# Side-chain changes at a nanobody interface with Sm D2

The target was small nuclear ribonucleoprotein Sm D2 from Lotharella, modelled with this sequence: MDDNNSKFGSGPFILLKKSLTASAKIYVLTNDHHKFTGYLRSFDKHCNLIIENVTEIWHEKKKNNKKIITKEKYSPIIFLRGDTIIIVSKFHAN

The binder was a 117-residue nanobody (VHH), which started as: QVQLQESGGGLVQPGGSLRLSCAASGSTSSIDINGWYRQAPGKQRELVAAINKDGDTIYADSVKGRFTISRDNAKNTVYLQMNSLKPEDTAVYYCTATVLSINKRYWGQGTQVTVSS

This is the structural model for those sequences.
Amino acid sequence: MDDNNSKFGSGPFILLKKSLTASAKIYVLTNDHHKFTGYLRSFDKHCNLIIENVTEIWHEKKKNNKKIITKEKYSPIIFLRGDTIIIVSKFHAN
Amino acid sequence: QVQLQESGGGLVQPGGSLRLSCAASGSTSSIDINGWYRQAPGKQRELVAAINKDGDTIYADSVKGRFTISRDNAKNTVYLQMNSLKPEDTAVYYCTATVLSINKRYWGQGTQVTVSS
Repeated sequence: MDDNNSKFGSGPFILLKKSLTASAKIYVLTNDHHKFTGYLRSFDKHCNLIIENVTEIWHEKKKNNKKIITKEKYSPIIFLRGDTIIIVSKFHAN
Repeated sequence: QVQLQESGGGLVQPGGSLRLSCAASGSTSSIDINGWYRQAPGKQRELVAAINKDGDTIYADSVKGRFTISRDNAKNTVYLQMNSLKPEDTAVYYCTATVLSINKRYWGQGTQVTVSS
């Protein structure tokens, strides 16, 4: 908590601590533009995350250059390195 | 495809140490994440520690500084070194292995750890 307060800009460790305590669903965007949603189970001072029941969504451009395909993958558990994370927020279902 | 067997549990006094082992067999080269979970009577199973292929580790707040997860790839064995044990660490400890390519998580049968005077 206090040893991790400087690394990720606005609100990351407070949000992570609250989400962990509440067993809440979070949203994570990584630098390869993949989006992860799932339940936070642990984090550390480097913002490495363990998330469970994870849905991963990303977009691929086909070789015919105009079509974008949305891909989706479920994983029971994901270890996300903190250095790959751009954004962490509360999950807001649409 | 992956079988896991825990060992090293037992009865220990507060302040003592135990080392749990989790031997993996089968398609072990495909394992992406190893973990330790624990479940105390009447409580939900909780993550204790995890380690990925690159050797990055993460711990539950309740065990940070006291427990260490490690892996010996030559032996296909994951360890949990538990120091400064407290009565609240009493639980059945389960090791896990996750193979992301087939979206499957494997569990061991569990080993009892009891911390009591």

The site lay mainly on the target's strands, from Arg41 to Glu52 and from Lys73 to Arg81. Hydrophobic Ile50, Ile77, Ile78 and Phe79 shared this surface with charged Asp44, Glu52 and Arg81. The nanobody's CDR2 loop covered target Ile50 and Phe79, CDR1 and CDR3 met target Ile77 and Ile78, and the framework added contacts of its own.

Residues are numbered sequentially along each chain, without an antibody scheme. All structures and outcomes reflect a computational prediction of the interface, and none was measured at the bench. Each variant was made from and compared with the current lead, initially the starting design.

## The hydrophobic face of the strands

The variant p.Ala50Phe/p.Asn52Leu/p.Thr57Phe was predicted to be very harmful. In the current lead's CDR2, Ala50 rested against target Ile50, Asn52 lay on target Phe79, and Thr57 only grazed the surface. The variant could not be placed reliably on the target. Added bulk may have crowded the interface, although the changes were not separated.

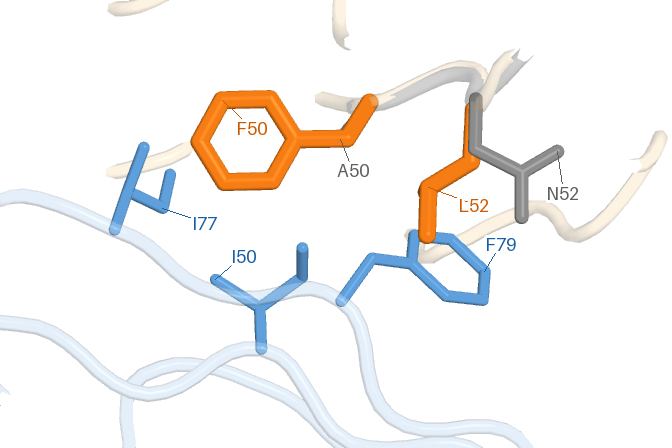
Binder changes p.Ala50Phe/p.Asn52Leu are overlaid on the earlier pose, with old side chains gray, new ones orange, and target Ile50, Ile77 and Phe79 blue. Only one of the repeated predictions is pictured each time, with dashes for its possible hydrogen bonds; the description keeps to bonds found in a majority of the models.

With p.Thr98Asn, in CDR3, predicted affinity fell. Binder Thr98 had leaned on target Ile77, and no dependable binding mode emerged with asparagine. Exchanging threonine's branched, methyl-bearing side chain for a polar amide plausibly made a poorer match to the isoleucine.

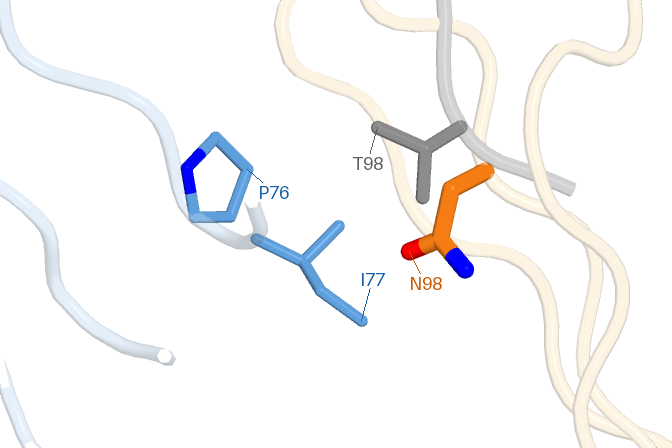
Binder change p.Thr98Asn is shown beside target Pro76 and Ile77.

The combination p.Ile58Val/p.Leu100Arg/p.Asn103Lys underperformed badly in silico. Binder Ile58 had nestled among target Ser42, Phe43, Asn48, Leu49, Ile50 and Phe79. In CDR3, Leu100 had touched target Ile78, and Asn103 had hydrogen-bonded to the backbone of target Tyr74. The new arrangement was uncertain, so the shorter side chain at 58 and the added positive charges all remained possible causes.

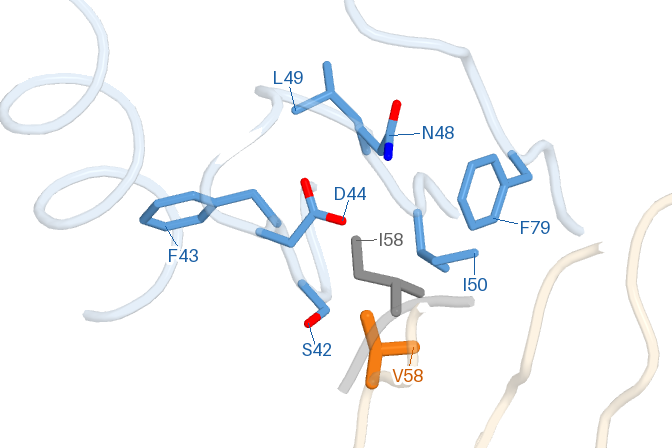
Binder change p.Ile58Val is shown among target Ser42, Phe43, Asn48, Ile50 and Phe79.

The single change p.Ala50Asn made predicted affinity fall sharply. Alanine's methyl group had met target Ile50, whereas the variant had no well-defined position on the target. Asparagine was probably too large for this spot, and burying its amide without a partner may have added to the cost.

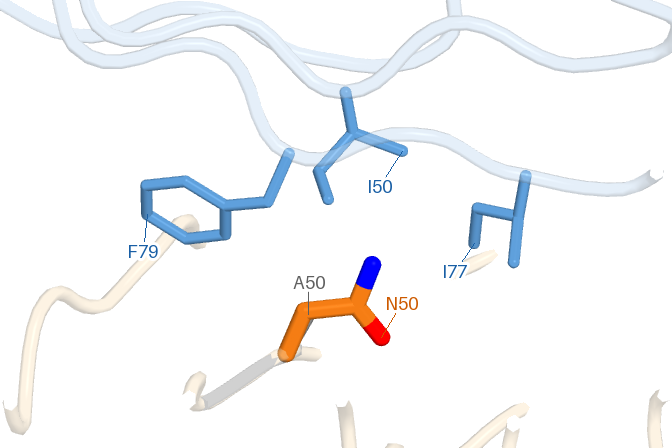
Binder change p.Ala50Asn is overlaid on the earlier pose near target Ile50, Ile77 and Phe79.

## CDR3, its neighbours and the target backbone

The variant p.Leu100Asn/p.Asn103Ser/p.Arg105Met was predicted to be helpful and became the current lead. Binder Asn100 only brushed the target where leucine had packed against Ile78, while Ser103 preserved both the packing and the backbone hydrogen bond at target Tyr74. Binder position 105 traded a salt bridge with target Glu52 for contact with target Pro76 and Ile77. Flexible, nonpolar methionine would suit that patch, but the gain could be assigned only to the changes together.

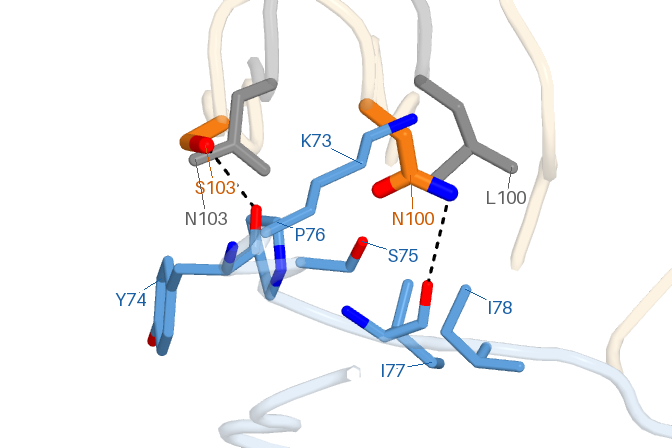
Binder changes p.Leu100Asn/p.Asn103Ser are shown along target Lys73 to Ile78.

With p.Ile33Val/p.Thr57Ile/p.Ile58Lys, the design underperformed in silico. Binder Val33, in CDR1, no longer reached target Ile78, and position 57 stayed peripheral. Binder Lys58 formed a salt bridge with target Asp44 but gave up target Ser42, Phe43 and Leu49. Binder Ala50 also switched from target Ile50 to Phe79, and framework Lys64 lost its hydrogen bond to the backbone of target Phe43. The new charge pair apparently did not repay these losses.

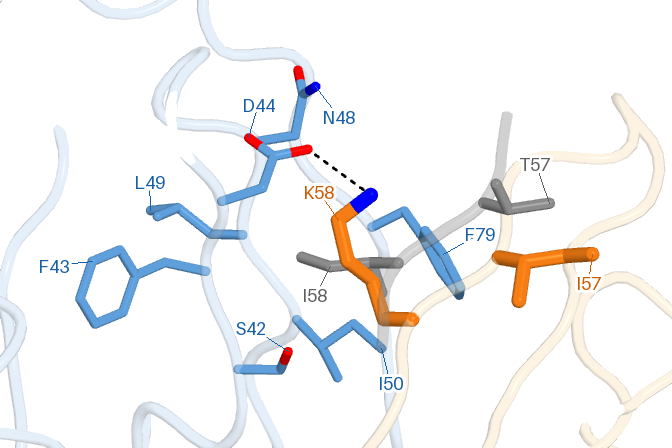
Binder changes p.Thr57Ile/p.Ile58Lys are shown with target Ser42, Phe43, Asp44, Ile50 and Phe79.

The change p.Ser103Thr was predicted to be harmful. Threonine still lay against target Tyr74 but lacked serine's hydrogen bond to its backbone, and the bond from binder Lys64 to target Phe43 also disappeared. The extra methyl group may have turned the hydroxyl away from its partner.

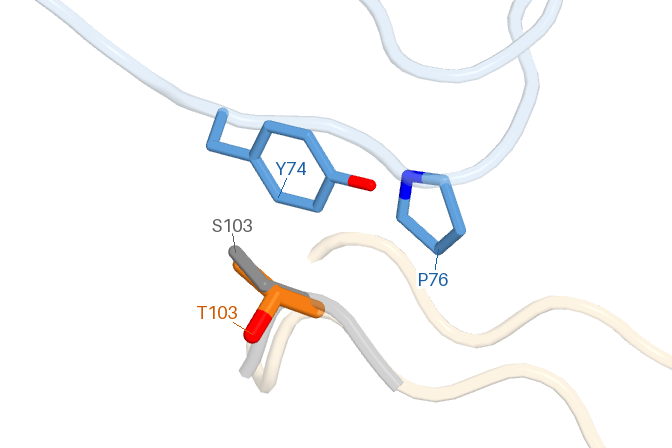
Binder change p.Ser103Thr is shown beside target Tyr74 and Pro76.

For p.Asp56Arg/p.Ile58Gly/p.Asn100Lys, predicted affinity fell steeply. Binder Asp56 had touched target Phe79 and formed a salt bridge with target Arg81. No trustworthy complex was obtained for the variant. Arginine at 56 would be expected to repel that former partner, and glycine at 58 removed a broadly packed side chain. The effect of lysine at the lightly engaged position 100 was unknown.

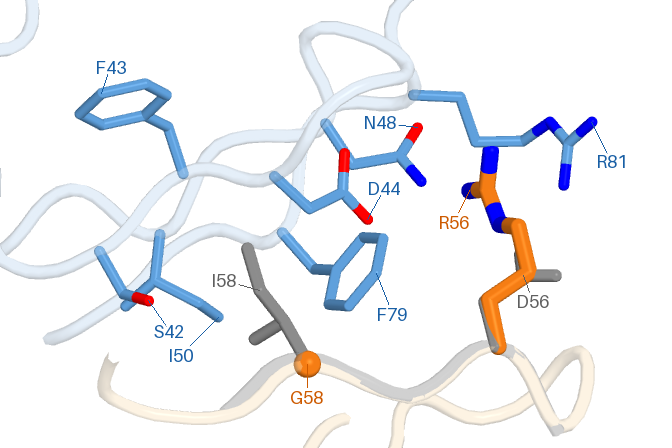
Binder changes p.Asp56Arg/p.Ile58Gly are overlaid on the earlier pose near target Asp44, Ile50, Phe79 and Arg81.

The variant p.Ile33Val/p.Tyr59Lys/p.Asn100Tyr outperformed the current lead in silico and replaced it. Where asparagine had skimmed the surface, binder Tyr100 packed against target Ile78, made a backbone hydrogen bond to target Lys73 and bonded to the backbone of target Phe79. Binder Lys59 kept the backbone hydrogen bond to target Ser42, an interaction that needs no particular side chain. Meanwhile, binder Val33 largely withdrew, Lys64 lost its bond to target Phe43, and Thr98 left target Pro76. Tyrosine's ring and hydroxyl may have outweighed these losses by serving both nonpolar surface and exposed backbone, though that change was not tested alone.

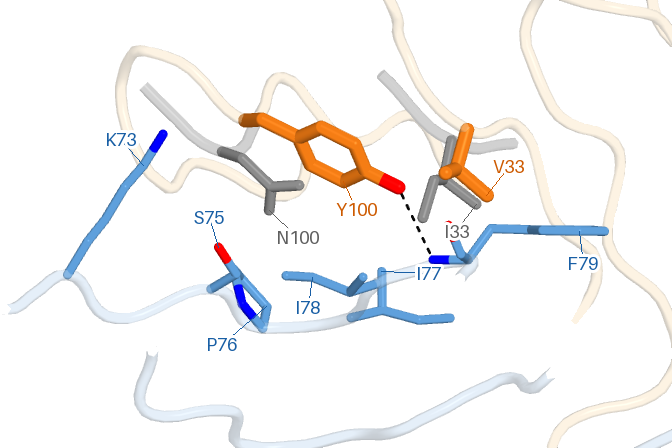
Binder changes p.Ile33Val/p.Asn100Tyr are shown with target Lys73, Ile77, Ile78 and Phe79.

## The surfaces around target Ile50 and Ile77

With p.Ile58Leu, predicted affinity rose, and the change was carried forward. Leucine retained target Ser42, Phe43, Asp44, Asn48, Ile50 and Phe79 and added Leu49, while binder Asp54 gained a salt bridge with target Arg81. Because leucine and isoleucine are isomers, the benefit probably came from shape: branching farther from the backbone may have let CDR2 settle more favorably.

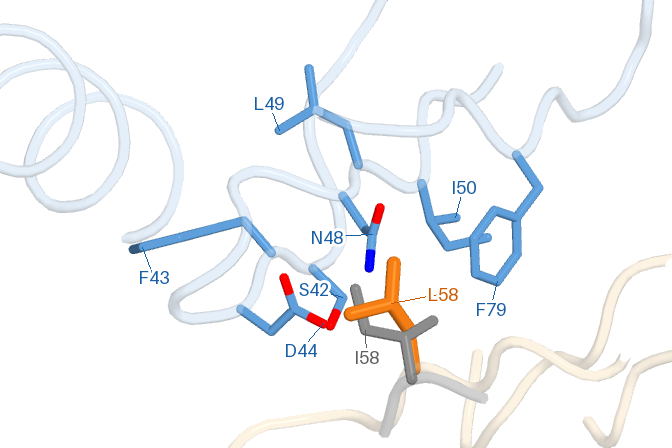
Binder change p.Ile58Leu is shown among target Ser42 to Asp44, Asn48 to Ile50, and Phe79.

The combination p.Leu58Ile/p.Thr98Pro/p.Lys104Ile was predicted to be strongly harmful. Binder Ile58 touched the same residues as leucine, Pro98 met target Pro76 as well as Ile77, and position 104 remained marginal. Binder Tyr100 gained contact with target Ser75 but lost its bond to the backbone of target Phe79, and binder Asp54 parted from target Arg81. Proline may have distorted CDR3, compounding the reversal at 58.

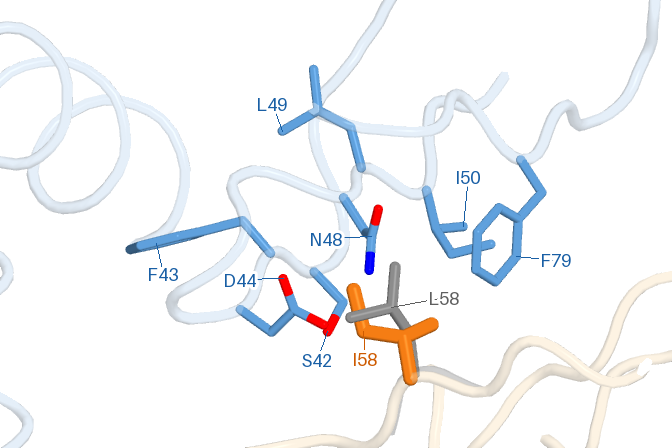
Binder change p.Leu58Ile is shown with target Ser42, Asp44, Leu49, Ile50 and Phe79.

The variant p.Asp56Glu/p.Tyr100Leu/p.Ser103Tyr underperformed by a wide margin in silico. Binder Tyr100 and Ser103 had tied CDR3 to the target backbone, and the variant's placement was too uncertain to read contacts from. Leucine lacks a hydroxyl and tyrosine is much bulkier than serine, so either CDR3 change could have disrupted those ties.

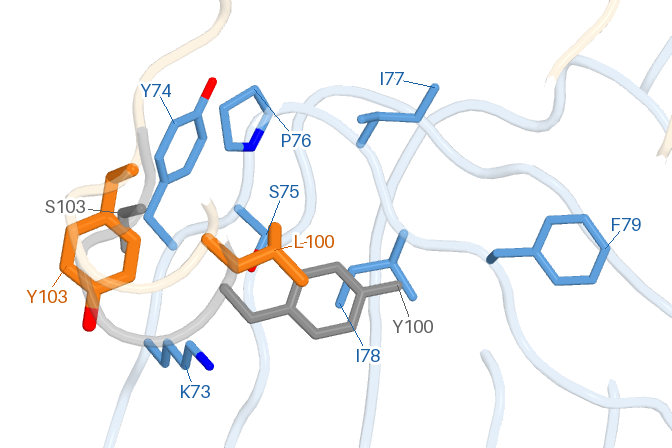
Binder changes p.Tyr100Leu/p.Ser103Tyr are shown along target Lys73 to Phe79.

After p.Thr98Arg, predicted affinity fell. Arginine kept the contact with target Ile77 and added hydrogen bonds to its backbone and to target Ser75. Binder Tyr100, however, lost its bond to the backbone of target Phe79 and made new contacts with target Glu56 and Lys73. The long arginine may have gained its interactions at the price of displacing this neighbour.

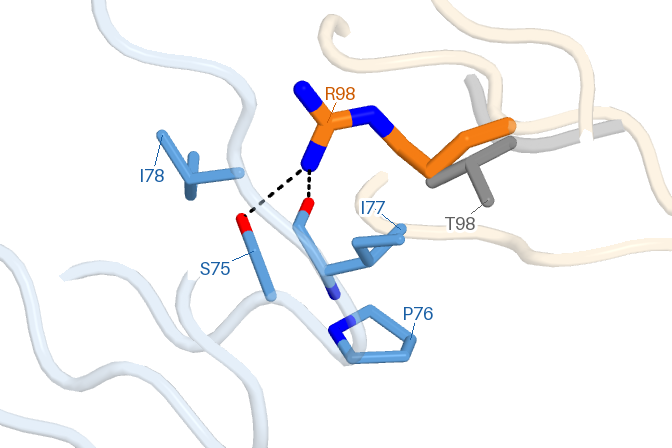
Binder change p.Thr98Arg is shown beside target Ser75 to Ile78.

The change p.Ala50Ile was predicted to be severely harmful. The current lead had held alanine against target Ile50, but the variant found no convincing fit. Since both a hydrophobic and a polar replacement had fared badly on their own, lack of room was the simplest inference, and it also fitted the earlier variant carrying phenylalanine here.

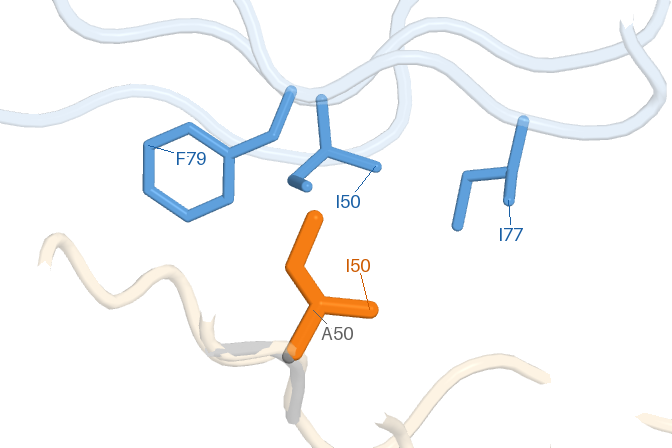
Binder change p.Ala50Ile is overlaid on the earlier pose beside target Ile50, Ile77 and Phe79.

With p.Val33Ile/p.Leu58Ile/p.Met105Trp, the design greatly underperformed in silico. Binder Ile33 regained packing against target Ile77, Ile78 and Phe79, Trp105 added target Glu52 to methionine's partners, and framework Tyr37 reached target Ile77. Binder Ile58 kept leucine's neighbours, but the bridge from Asp54 to target Arg81 vanished, as in the previous return to isoleucine. These contacts, mostly gains, did not explain the size of the decline.

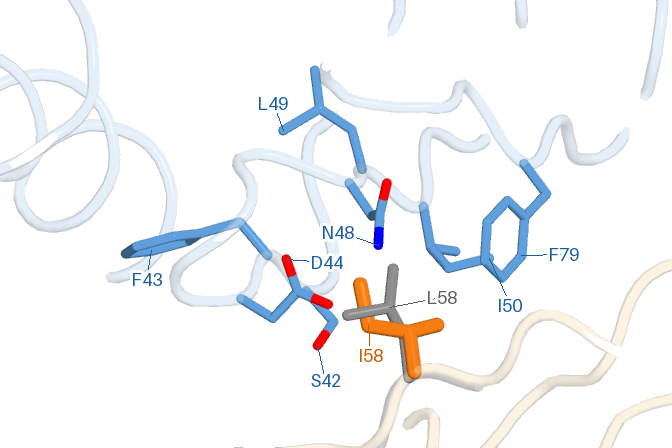
Binder change p.Leu58Ile is shown among target Phe43, Asn48, Leu49, Ile50 and Phe79.

## CDR2 beside target Phe79 and Arg81

The change p.Asp56Glu was predicted to be harmless, performing about as well as the current lead, which was retained. Glutamate preserved the contact with target Phe79 and the salt bridge to target Arg81, and also packed against that arginine. Charge seemed to matter more here than length, which pointed to the CDR3 changes as the likelier problem in p.Asp56Glu/p.Tyr100Leu/p.Ser103Tyr.

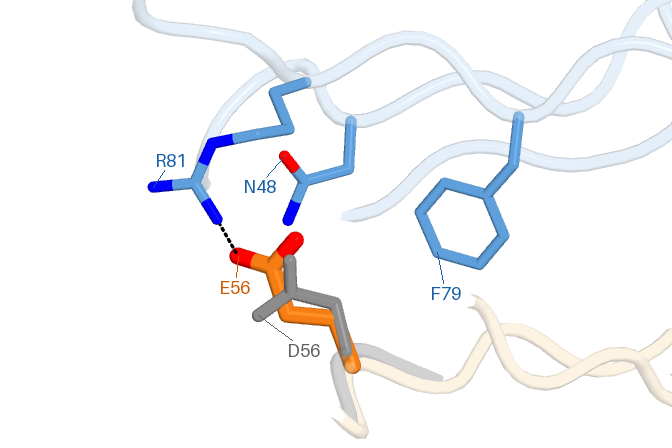
Binder change p.Asp56Glu is shown with target Asn48, Phe79 and Arg81.

For p.Asp54Asn/p.Leu58Val/p.Thr98Leu, predicted affinity fell markedly. The changes removed a charge paired with target Arg81, shortened the side chain lying across target Ile50 and Phe79, and enlarged the one on target Ile77. Without a reliable model of the complex, their contributions could not be distinguished.

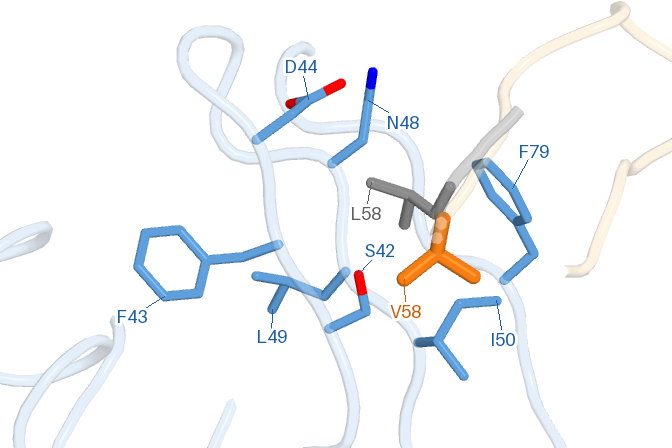
Binder change p.Leu58Val is overlaid on the earlier pose among target Ser42, Asn48, Ile50 and Phe79.

The variant p.Asn52Leu/p.Asp56Gly/p.Ser101Gln was predicted to be highly harmful. Binder Leu52 kept target Phe79 and also reached Arg81, while Gln101, like serine, scarcely met target Lys73. Binder Gly56 lost the salt bridge to target Arg81 and nearly all contact with Phe79. Removing this acid was a plausible cause, although leucine at 52 had also appeared in an earlier unfavorable variant.

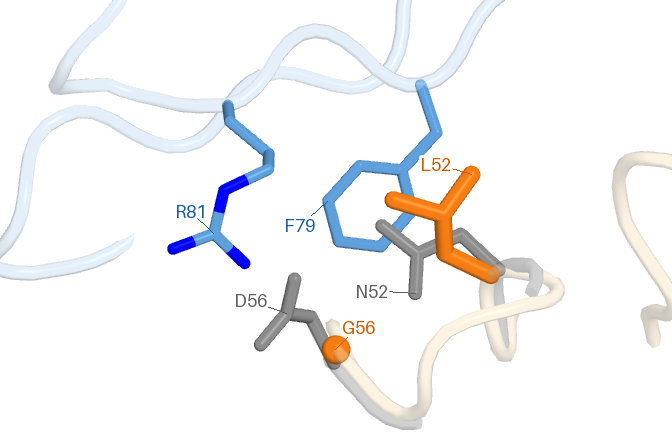
Binder changes p.Asn52Leu/p.Asp56Gly are shown beside target Phe79 and Arg81.

The combination p.Asp56Glu/p.Leu58Tyr/p.Thr98Ser underperformed heavily in silico, and its orientation on the target remained unresolved. Glutamate at 56 had been tolerated alone, so suspicion fell on the other changes. Tyrosine may have overfilled leucine's space near target Ile50, and serine may have covered target Ile77 less well than threonine.

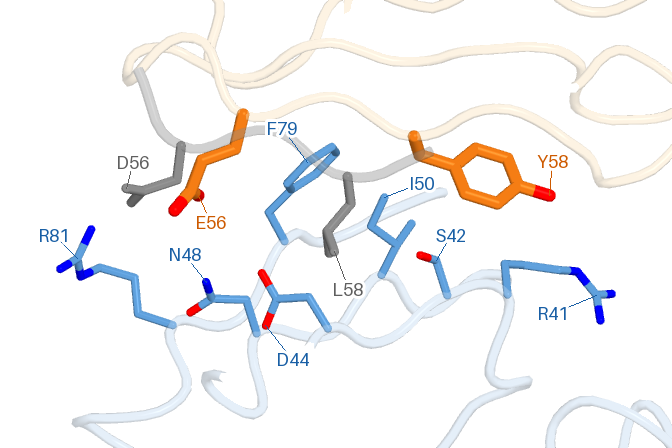
Binder changes p.Asp56Glu/p.Leu58Tyr are shown with target Arg41, Asp44, Ile50, Phe79 and Arg81.

## The interface as a whole

The best design overall carried p.Ile33Val/p.Ile58Leu/p.Tyr59Lys/p.Leu100Tyr/p.Asn103Ser/p.Arg105Met. It far outperformed the starting design in silico, and its interface was predicted with confidence.

Its sequence was: QVQLQESGGGLVQPGGSLRLSCAASGSTSSIDVNGWYRQAPGKQRELVAAINKDGDTLKADSVKGRFTISRDNAKNTVYLQMNSLKPEDTAVYYCTATVYSISKMYWGQGTQVTVSS

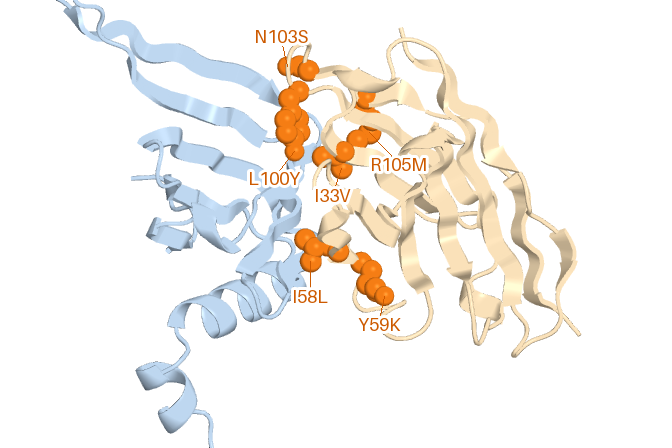
The whole complex is shown with the target pale blue, the binder pale orange, and side chains that differ from the start as orange spheres.

In CDR2, the predictions favored leucine at 58, spread across the surface around target Ile50 and Phe79, and a small alanine at 50. Target Arg81 was well served by Asp54 together with either aspartate or glutamate at 56. Binder Asn52 on target Phe79, framework Leu47 on target Ile50 and framework Tyr37 on target Glu52 completed this side, although the framework positions were never varied.

In CDR3, they favored a compact threonine at 98 against target Ile77 and serine at 103 bonding to the backbone of target Tyr74. Tyrosine at 100 combined packing with backbone hydrogen bonds, and methionine at 105 covered target Pro76 and Ile77, but both were supported only by combined changes.

The predictions argued against enlarging binder position 50, placing asparagine or arginine at 98, or using threonine at 103. Less directly, they disfavored removing the acid at 56 and making 58 smaller, charged or aromatic. Additional contacts were a poor guide to predicted affinity when they came at the expense of existing bonds to the target's backbone or to its Arg81.